# Changes to an antibody Fv against a DUF2635 domain-containing protein

The target was a DUF2635 domain-containing protein from Enterobacterales.

Target sequence: MFVVPAPERAVREPNSMRMLPDSGAWVPRNAFWLRRLRFKDVLEIPPPSKPAATRQTSAPAALSKQESSS

Starting Fv, with each chain numbered sequentially: VH: DVQLQQSGAELVRPGASVKLSCKASGYTFTDNYMHWVKQTPVHGLEWIGAIYPEDGSTAYSQKFKGKATKTADKSSSTAYMELRSLTSEDSAVYYCTIERASSSKLDYWGQGTLVTVSS VL: DIVMTQSPKSMSMSVGERVTLSCKASENINNFLSWYQQKPEQSPKLLIYGASKRYTGVPDRFTGSGSATDFTLTLSSVQAEDLADYYCGQSYNYPYTFGAGTKLELK

The two are predicted to dock like this:
């Protein structure tokens, strides 16, 4: 799955010890990442796609991708 | 209530080993990083390393590789750090502290364990 | 390793004064900076995280600001109970590193 950090969250993966980039990354559907989704620490979004699936990326300032805080 | 209770002060001789403990309560022990920090007047606060108790993944500061070994016991919610081949340079206060997997903050600290290595 | 440089090393002031402490990182750490207060015989206590976010229970007189490499902690009106050592620490990359601290003293 492709995920980004939720607003104001910083997630470090325990096996690699790497910080999840603000632009997102491909991550496995393992227990760690599924907990991050369940706790709304990350958001699952459509991955950066090849030309056939264009998103509106012309504006650098996106609205906050806030799920309700909890 | 989150609490970190560290083991008592240690007075040890050079060349010995010591195993420090940090018992956690009031949070999910396995889904948070446990960090260890050394404090001395000369060097200030020095990060030793972290452990993720869920799977036992660890990271160490290069300075402490070979000196420190971190483990965790999920059944007792206790983190451990063993210091080997002790010298006077290892005399310090050692803290355990928590970092949530979803934030970059060290918000709960144990009371510290004083280790004194006397020759 | 990311070097954290704090200034001043110590500062004497009177109750009610405005105080500004500096912390500089040797490389960009975005906003992954925390400020800690430590009193004698006590553990560090988290004051500020994410460069500017006040931790629970921290008085409004504490304000963190800055980003990238230059950070400040401001006390708008220092109280007697604020006399302590203050440390900054980065949590951008391992190893986590801390400044040498600033001691706040009463005149």
């Amino acid at each position: 799955m492709f995920v980004v950090p939720a607003p104001e969250r910083a997630v470090r993966e325990p096996n690699s010890m790497r910080m999840l980039p603000d632009s997102g990354a491909w991550v496995p559907r393992n227990a760690f990442w599924l907990r991050r989704l369940r706790f709304k620490d990350v958001l699952e979004i459509p991955p950066p796609s090849k030309p056939a699936a264009t998103r509106q990326t012309s504006a650098p300032a996106a609205l906050s991708k806030q799920e309700s805080s909890s | 209530d989150v609490q970190l209770q560290q083991s008592g002060a240690e007075l040890v001789r050079p060349g010995a080993s010591v195993k420090l403990s940090c018992k956690a309560s009031g949070y999910t022990f396995t889904d948070n990083y446990m960090h260890w920090v050394k404090q001395t007047p000369v060097h200030g606060l020095e990060w030793i390393g972290a452990i993720y108790p869920e799977d036992g993944s660890t990271a160490y500061s290069q300075k402490f590789k070979g000196k420190a070994t971190k483990t965790a016991d999920k059944s007792s919610s206790t983190a451990y750090m063993e210091l080997r081949s002790l010298t006077s340079e290892d005399s310090a206060v050692y803290y355990c502290t928590i970092e949530r997997a979803s934030s970059s903050k060290l918000d709960y600290w144990g009371q510290g364990t004083l280790v004194t290595v006397s020759s | 390793d990311i070097v954290m440089t704090q200034s001043p090393k110590s500062m004497s002031m009177s109750v009610g004064e405005r105080v500004t402490l500096s912390c500089k990182a040797s490389e960009n750490i975005n906003n992954f900076l925390s400020w800690y207060q430590q009193k004698p015989e006590q553990s560090p206590k988290l004051l500020i995280y994410g460069a500017s976010k006040r931790y629970t229970g921290v008085p409004d007189r504490f304000t963190g600001s800055g980003s990238a490499t230059d950070f400040t902690l401001t006390l708008s009106s220092v109280q007697a109970e604020d006399l302590a050592d203050y440390y900054c620490g980065q949590s951008y990359n391992y190893p986590y590193t801390f400044g040498a601290g600033t001691k706040l003293e009463l005149k």

The structures and binding effects described here, however plausible, were predicted by computation and never measured.

Design 1. Heavy Arg100Ser, Ala101Gly and Ser102Ala shortened three consecutive side chains in CDR-H3. Heavy Arg100 had made no consistent contact, and heavy Ala101 had only brushed target Ala10, Val11, Arg12, Phe32 and Arg36. Heavy Ser102 had hydrogen-bonded backbone to backbone with target Ala10, and had both touched and hydrogen-bonded to target Asp41. When these changes were put into the binder, predicted affinity fell, so the starting design remained the running best. The variant could not be placed reliably on the target. A lost serine hydroxyl or a floppier loop may have contributed, but the changes were not separated.

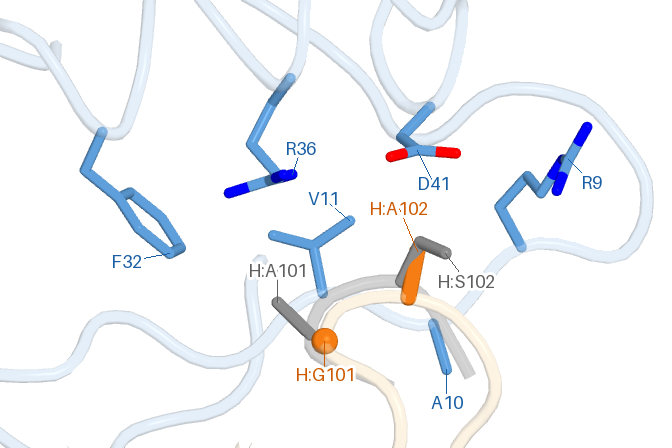
Heavy Ser102Ala and Ala101Gly near target Ala10, Phe32, Arg36 and Asp41, with old side chains gray, new ones orange and target residues blue. Throughout, dashed lines are the polar contacts of just the one model drawn; the text counts only contacts that most of the models share.

Design 2. Heavy Ser103Trp replaced a CDR-H3 serine whose only contact had been a backbone-to-backbone hydrogen bond with target Ala10. When this change was modeled, the complex was stabilized, and the design became the running best. The tryptophan kept that bond and also lay against target Glu8 and Arg9. Charged residues have nonpolar stretches in their side chains, and the broad indole ring probably helped by covering them.

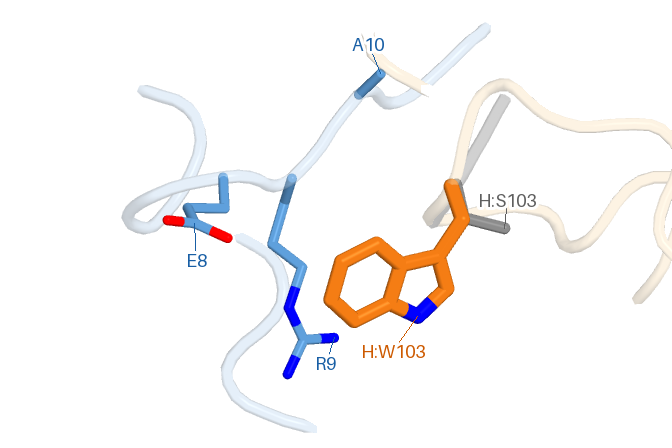
Heavy Ser103Trp with target Glu8, Arg9 and Ala10.

Design 3. Heavy Tyr52Lys changed a CDR-H2 tyrosine that had rested on target Pro14 and Phe32 and hydrogen-bonded to target Arg35. Judged against the running best, the variant's predicted hold was far looser, and it was dropped. No dependable bound structure emerged. Lysine likely failed to replace the ring's flat packing surface, while bringing a positive charge near target Arg35.

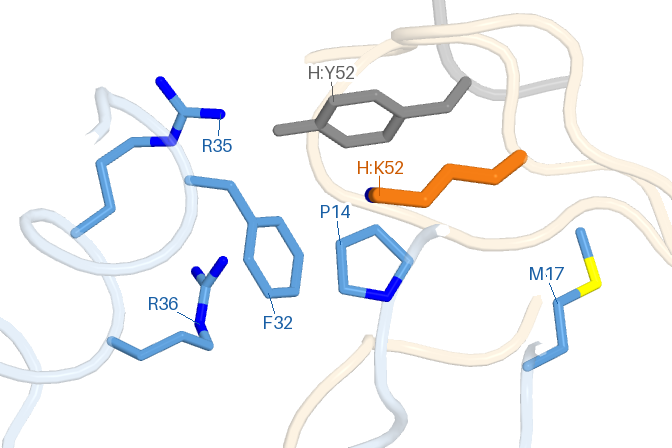
Heavy Tyr52Lys with target Pro14, Phe32, Arg35 and Arg36.

Design 4. Heavy Tyr52Leu and Ala101Glu came with light Tyr94Ile. Heavy Tyr52 had engaged target Pro14, Phe32 and Arg35, heavy Ala101 had made only glancing contacts, and light Tyr94 in CDR-L3 had leaned on target Arg12 and Met17. Carrying these changes, the binder was predicted to attach far less firmly, and none was kept. Its position on the target was too uncertain to reveal new contacts. Losing two aromatic rings was a plausible cause, though burying a glutamate could also have been costly.

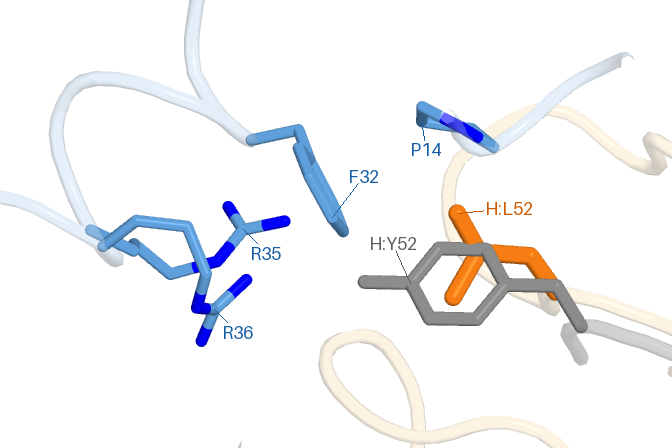
Heavy Tyr52Leu with target Pro14, Phe32, Arg35 and Arg36.

Design 5. Heavy Tyr33Ala and Tyr52Met were combined with light Phe32Val. Heavy Tyr33 in CDR-H1 had contacted target Arg12, Pro14 and Met17 and hydrogen-bonded to the backbone of that arginine. Heavy Tyr52 had met target Pro14, Phe32 and Arg35, while light Phe32 in CDR-L1 had covered target Ala10 and Met19. For this variant, predicted affinity fell sharply, leaving the running best unchanged. Modeling gave no trustworthy arrangement of the complex. Removing three rings probably stripped away much of the nonpolar contact, although each one's share was unknown.

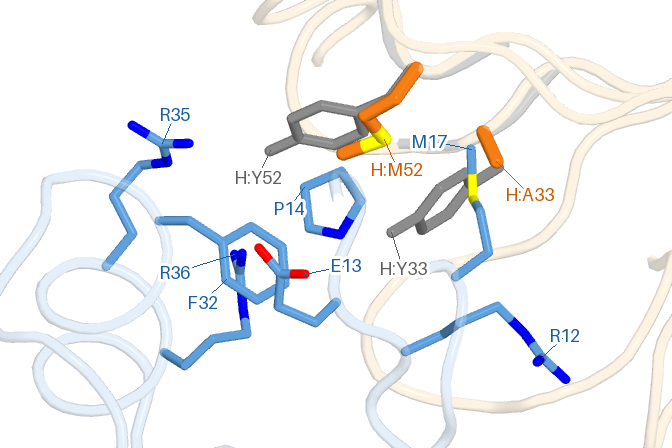
Heavy Tyr52Met and Tyr33Ala, laid onto the earlier design's pose, with target Arg12, Pro14, Met17, Phe32 and Arg35.

Design 6. Heavy Ala101Pro altered the CDR-H3 alanine that had grazed target Ala10, Val11, Arg12, Phe32 and Arg36. The prediction marked this change as affinity-enhancing, and it joined heavy Trp103 in the running best. The proline pressed against the helical target residues Phe32 and Arg36, and its backbone hydrogen-bonded to that of target Arg12. Its ring may have filled spare room while holding the loop in a suitable shape.

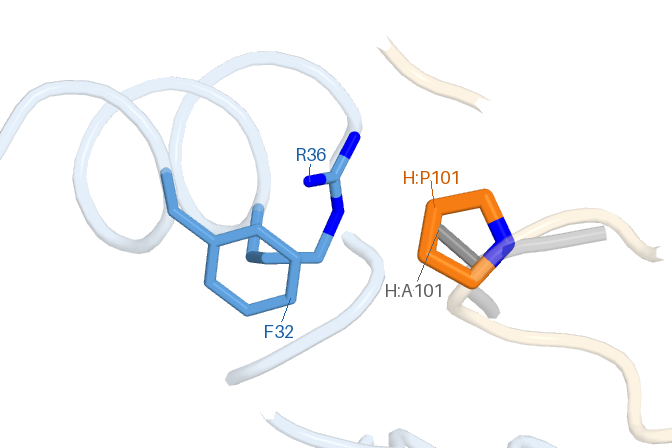
Heavy Ala101Pro with target Phe32 and Arg36.

Design 7. Heavy Ser102Thr accompanied light Phe32Met and Tyr94Arg. Heavy Ser102 had bonded to target Ala10 and Asp41, light Phe32 had covered target Ala10 and Met19, and light Tyr94 had met target Arg12 and Met17. When these changes were modeled, the complex was greatly destabilized, and they were discarded. The binder shifted on the target. The threonine lost the hydrogen bond to target Asp41, the methionine retained only target Met19, and the arginine merely skimmed target Ser16. New bonds elsewhere, including a salt bridge from heavy Glu99 to target Arg12, evidently did not compensate. Lost aromatic packing and added positive charge near target Arg12 were possible causes.

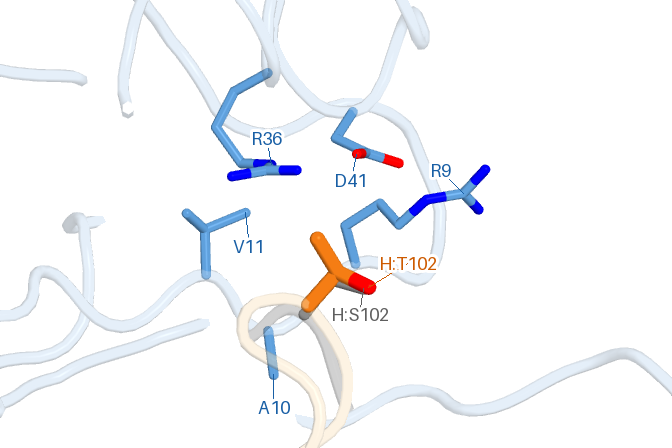
Heavy Ser102Thr with target Ala10, Arg36 and Asp41, the old binder laid onto the new pose.

Design 8. Heavy Asp55Tyr and Ser102Gly came with light Tyr92Val. Heavy Asp55 in CDR-H2 had scarcely reached target Pro14 and Asn15, heavy Ser102 had bonded to target Ala10 and Asp41, and the backbone of light Tyr92 had bonded to target Arg12. When the three were modeled together, the complex was stabilized, and all entered the running best. The new tyrosine settled against target Pro14 and Asn15, the glycine kept the bond to target Ala10 but gave up target Asp41, and the valine preserved the bond to target Arg12. Heavy Ser57 traded packing on target Pro14 for a hydrogen bond, heavy Pro101 lost its bond to target Arg12, and heavy Trp103 left target Glu8. The tyrosine's added surface may have helped, but no design isolated it.

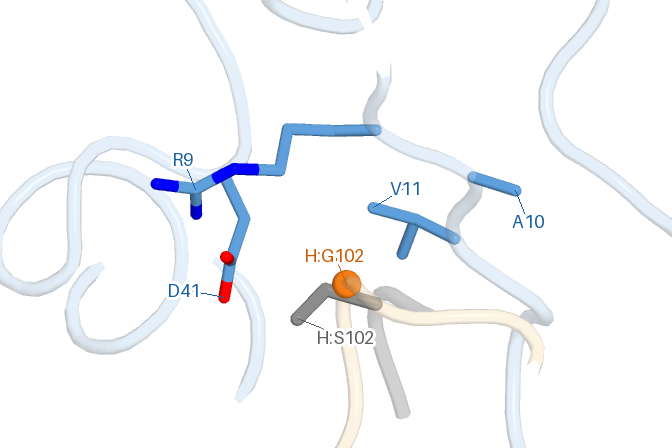
Heavy Ser102Gly with target Arg9, Ala10, Val11 and Asp41.

Design 9. Heavy Tyr33Phe removed the hydroxyl from a residue that had hydrogen-bonded to the backbone of target Arg12 and lain against target Arg12, Pro14 and Met17. Judged against the running best, the predicted hold was about as firm, and tyrosine stayed. Phenylalanine lost the bond but preserved the packing, while heavy Arg100 gained contact with target Phe39. The ring therefore seemed more important than its hydroxyl.

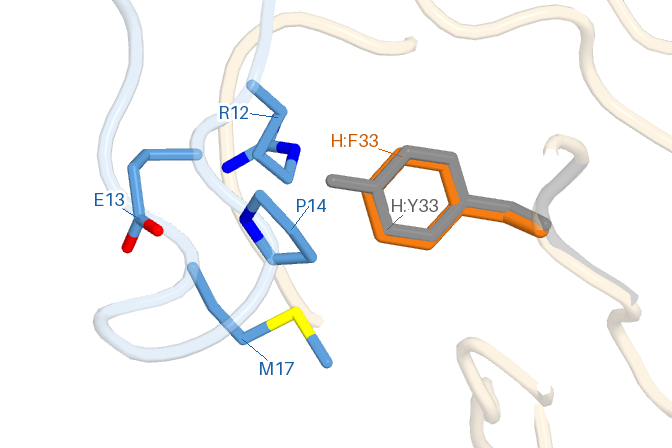
Heavy Tyr33Phe with target Arg12, Glu13, Pro14 and Met17.

Design 10. Light Tyr96Phe changed a CDR-L3 residue that had just grazed target Arg12. Carrying it, the binder was expected to attach about as firmly, and the change was not adopted. The phenylalanine packed against target Arg12, which also gained a salt bridge with heavy Glu99 and a hydrogen bond with the backbone of light Ser91. The contacts did not explain why these additions brought no benefit.

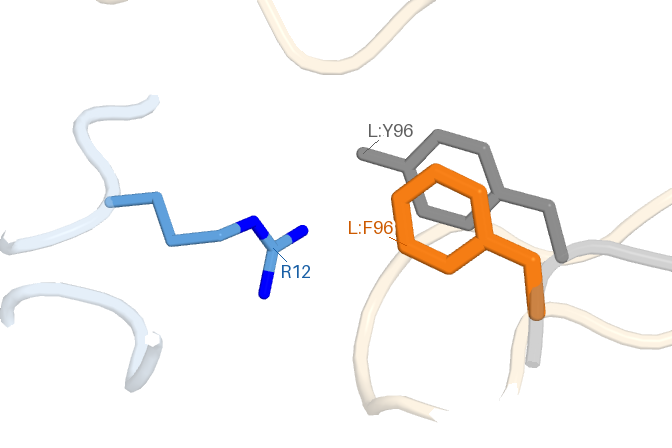
Light Tyr96Phe with target Arg12.

Design 11. Light Lys53Asn replaced a CDR-L2 lysine that had lain against target Glu8 and formed a salt bridge with it. For this variant, predicted affinity stayed roughly level with the running best, which kept its lysine. The asparagine hardly reached target Glu8. The bridge was probably worth little, as often happens when water can solvate both charges instead.

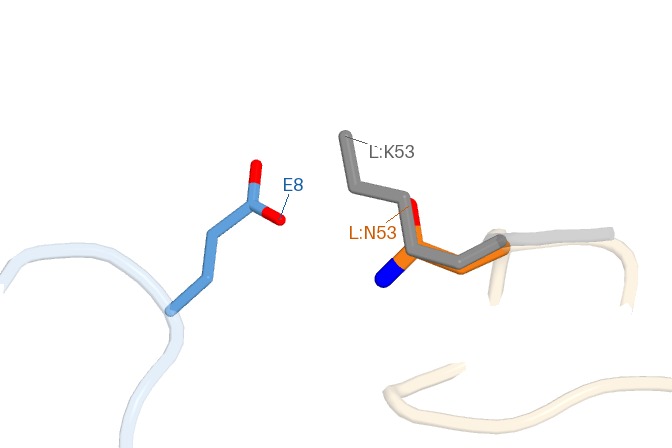
Light Lys53Asn with target Glu8.

Design 12. Heavy Ser57Lys exchanged a CDR-H2 serine that had hydrogen-bonded to the backbone of target Pro14. The change was predicted to be essentially affinity-neutral and was not carried forward. The lysine lay along target Pro14 and Asn15 without that bond, so new packing may have offset the loss.

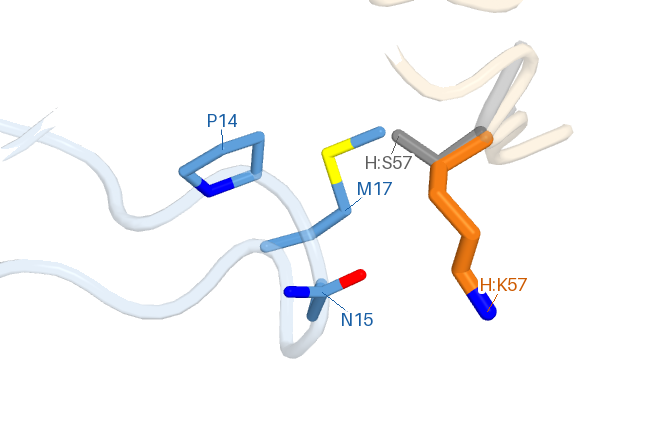
Heavy Ser57Lys with target Pro14, Asn15 and Met17.

Design 13. Heavy Gly102Leu added a side chain where glycine had bonded backbone to backbone with target Ala10. When leucine was put into the binder, predicted affinity fell steeply, and glycine was retained. The leucine lay against target Asp41, and the bond to target Ala10 disappeared, as did the one from light Val92 to target Arg12. Gains elsewhere, including a hydrogen bond from heavy Tyr55 to target Asn30, were apparently insufficient. A bulky nonpolar group beside a carboxylate probably displaced the loop and hindered solvation of the charge.

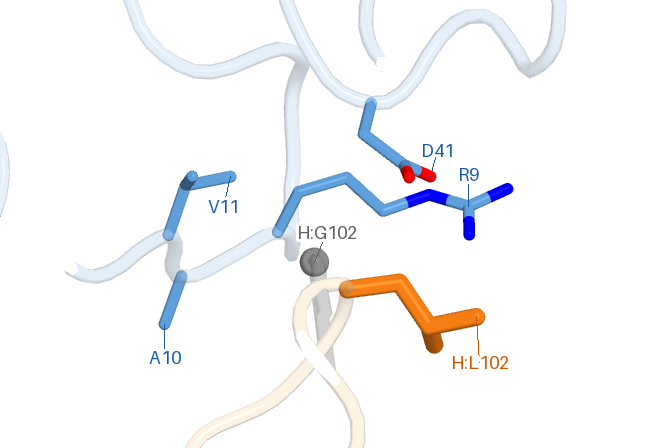
Heavy Gly102Leu with target Arg9, Ala10, Val11 and Asp41.

Design 14. Light Val92Asn altered a CDR-L3 residue whose backbone had hydrogen-bonded to target Arg12. When it was modeled, the stability of the complex was largely unaffected, and valine stayed. The asparagine lacked that bond and only brushed target Arg12 and Met19, suggesting that this position contributed little.

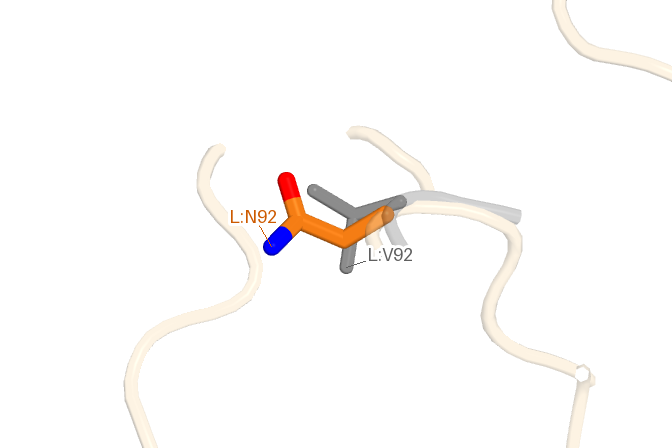
Light Val92Asn, with no target residue close enough to be drawn.

Design 15. Light Tyr94Gly removed the side chain that had rested on target Arg12 and Met17. Judged against the running best, the variant's predicted hold was looser, so tyrosine was kept. Target Arg12 bonded to the glycine's backbone instead of that of light Val92, and gained packing and a salt bridge with heavy Glu99. These contacts apparently could not replace the ring, and glycine may also have loosened the loop.

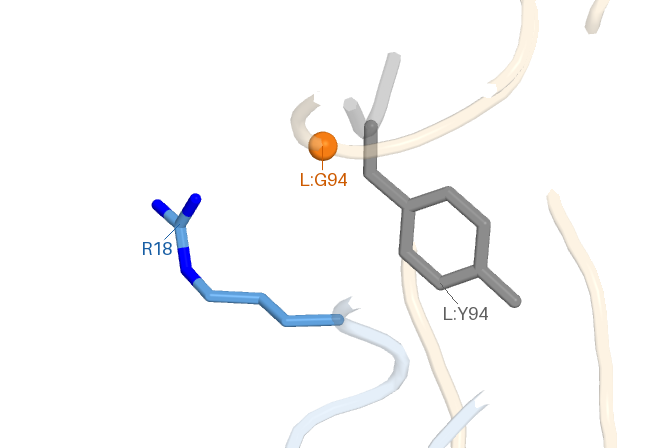
Light Tyr94Gly with target Arg18, the old binder laid onto the new pose.

Design 16. Heavy Tyr55Asp, Pro101Ala and Trp103Ser restored three starting residues. In the running best, the tyrosine had touched target Pro14 and Asn15, the proline target Arg36, and the tryptophan target Arg9. Carrying these changes, the binder was predicted to attach less firmly, and they were rejected. The aspartate made only faint contact and the serine none that lasted, though the alanine met target Phe32 and bonded through its backbone to target Arg36. Heavy Gly102 lost its bond to target Ala10, and heavy Arg100 came near target Arg9 and Arg36. Reduced packing and repulsion between these arginines could both have contributed.

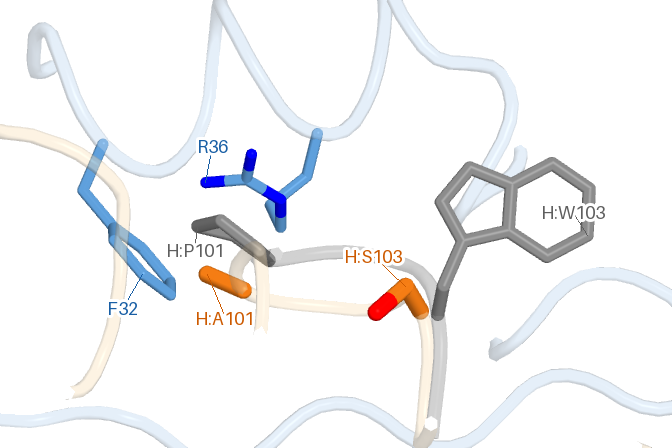
Heavy Pro101Ala and Trp103Ser with target Phe32 and Arg36, the old binder laid onto the new pose.

Design 17. Heavy Ser57Thr and Gly102Ser were combined with light Lys53Asn. The old residues had, respectively, bonded to the backbone of target Pro14, bonded to that of target Ala10, and paired with target Glu8. For this variant, predicted affinity stayed about level, and the running best stood. Both hydrogen bonds survived and the new serine bonded to target Asp41, while the asparagine scarcely met target Glu8. Heavy Pro101 regained its bond to target Arg12, and heavy Trp103 its contact with target Glu8. Serine thus seemed about as acceptable as glycine at heavy position 102.

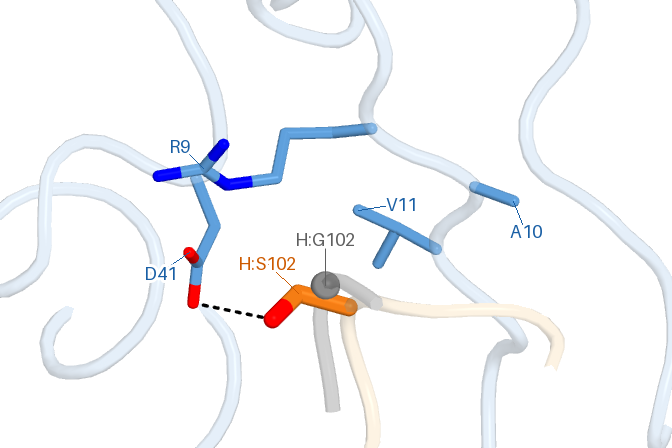
Heavy Gly102Ser with target Arg9, Ala10, Val11 and Asp41.

The overall best was design 8, carrying heavy Asp55Tyr, Ala101Pro, Ser102Gly and Ser103Trp with light Tyr92Val. Its interface was modeled with confidence, and it was predicted to bind far better than the starting design.

Final sequence: VH: DVQLQQSGAELVRPGASVKLSCKASGYTFTDNYMHWVKQTPVHGLEWIGAIYPEYGSTAYSQKFKGKATKTADKSSSTAYMELRSLTSEDSAVYYCTIERPGWSKLDYWGQGTLVTVSS VL: DIVMTQSPKSMSMSVGERVTLSCKASENINNFLSWYQQKPEQSPKLLIYGASKRYTGVPDRFTGSGSATDFTLTLSSVQAEDLADYYCGQSVNYPYTFGAGTKLELK

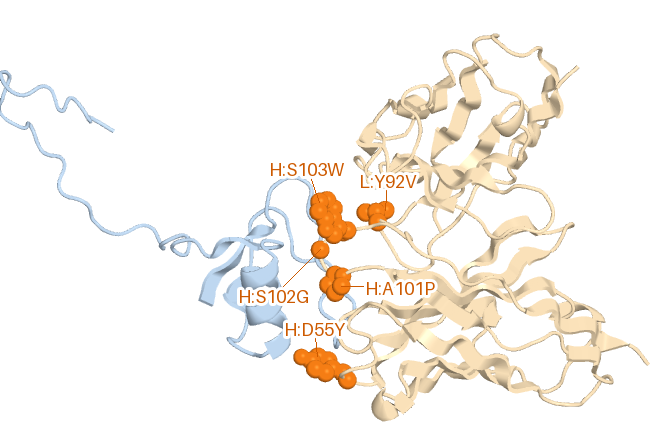
The whole final complex, with the target pale blue, the binder pale orange and side chains that differ from the start as orange spheres.

Against this target, the predictions favored aromatic rings around target Arg12, Pro14, Met17 and Phe32, supplied by heavy Tyr33, heavy Tyr52 and light Tyr94. Phenylalanine served about equally at heavy position 33. In CDR-H3 they favored proline at heavy 101 against target Arg36, glycine or serine at heavy 102 bonding to target Ala10, and tryptophan at heavy 103 against target Arg9. Support for heavy Tyr55 and light Phe32 came only from combined changes. Heavy Asp31 formed salt bridges with target Arg35 and Arg36, and heavy Glu54 with target Arg35, but neither acid was varied.

Heavy position 57 and light positions 53, 92 and 96 tolerated the changes tried, and an extra hydrogen bond or salt bridge was no guarantee of better predicted affinity. The predictions argued against lysine at heavy 52, a bulky nonpolar side chain at heavy 102, and stripping the rings from the aromatic core of the interface.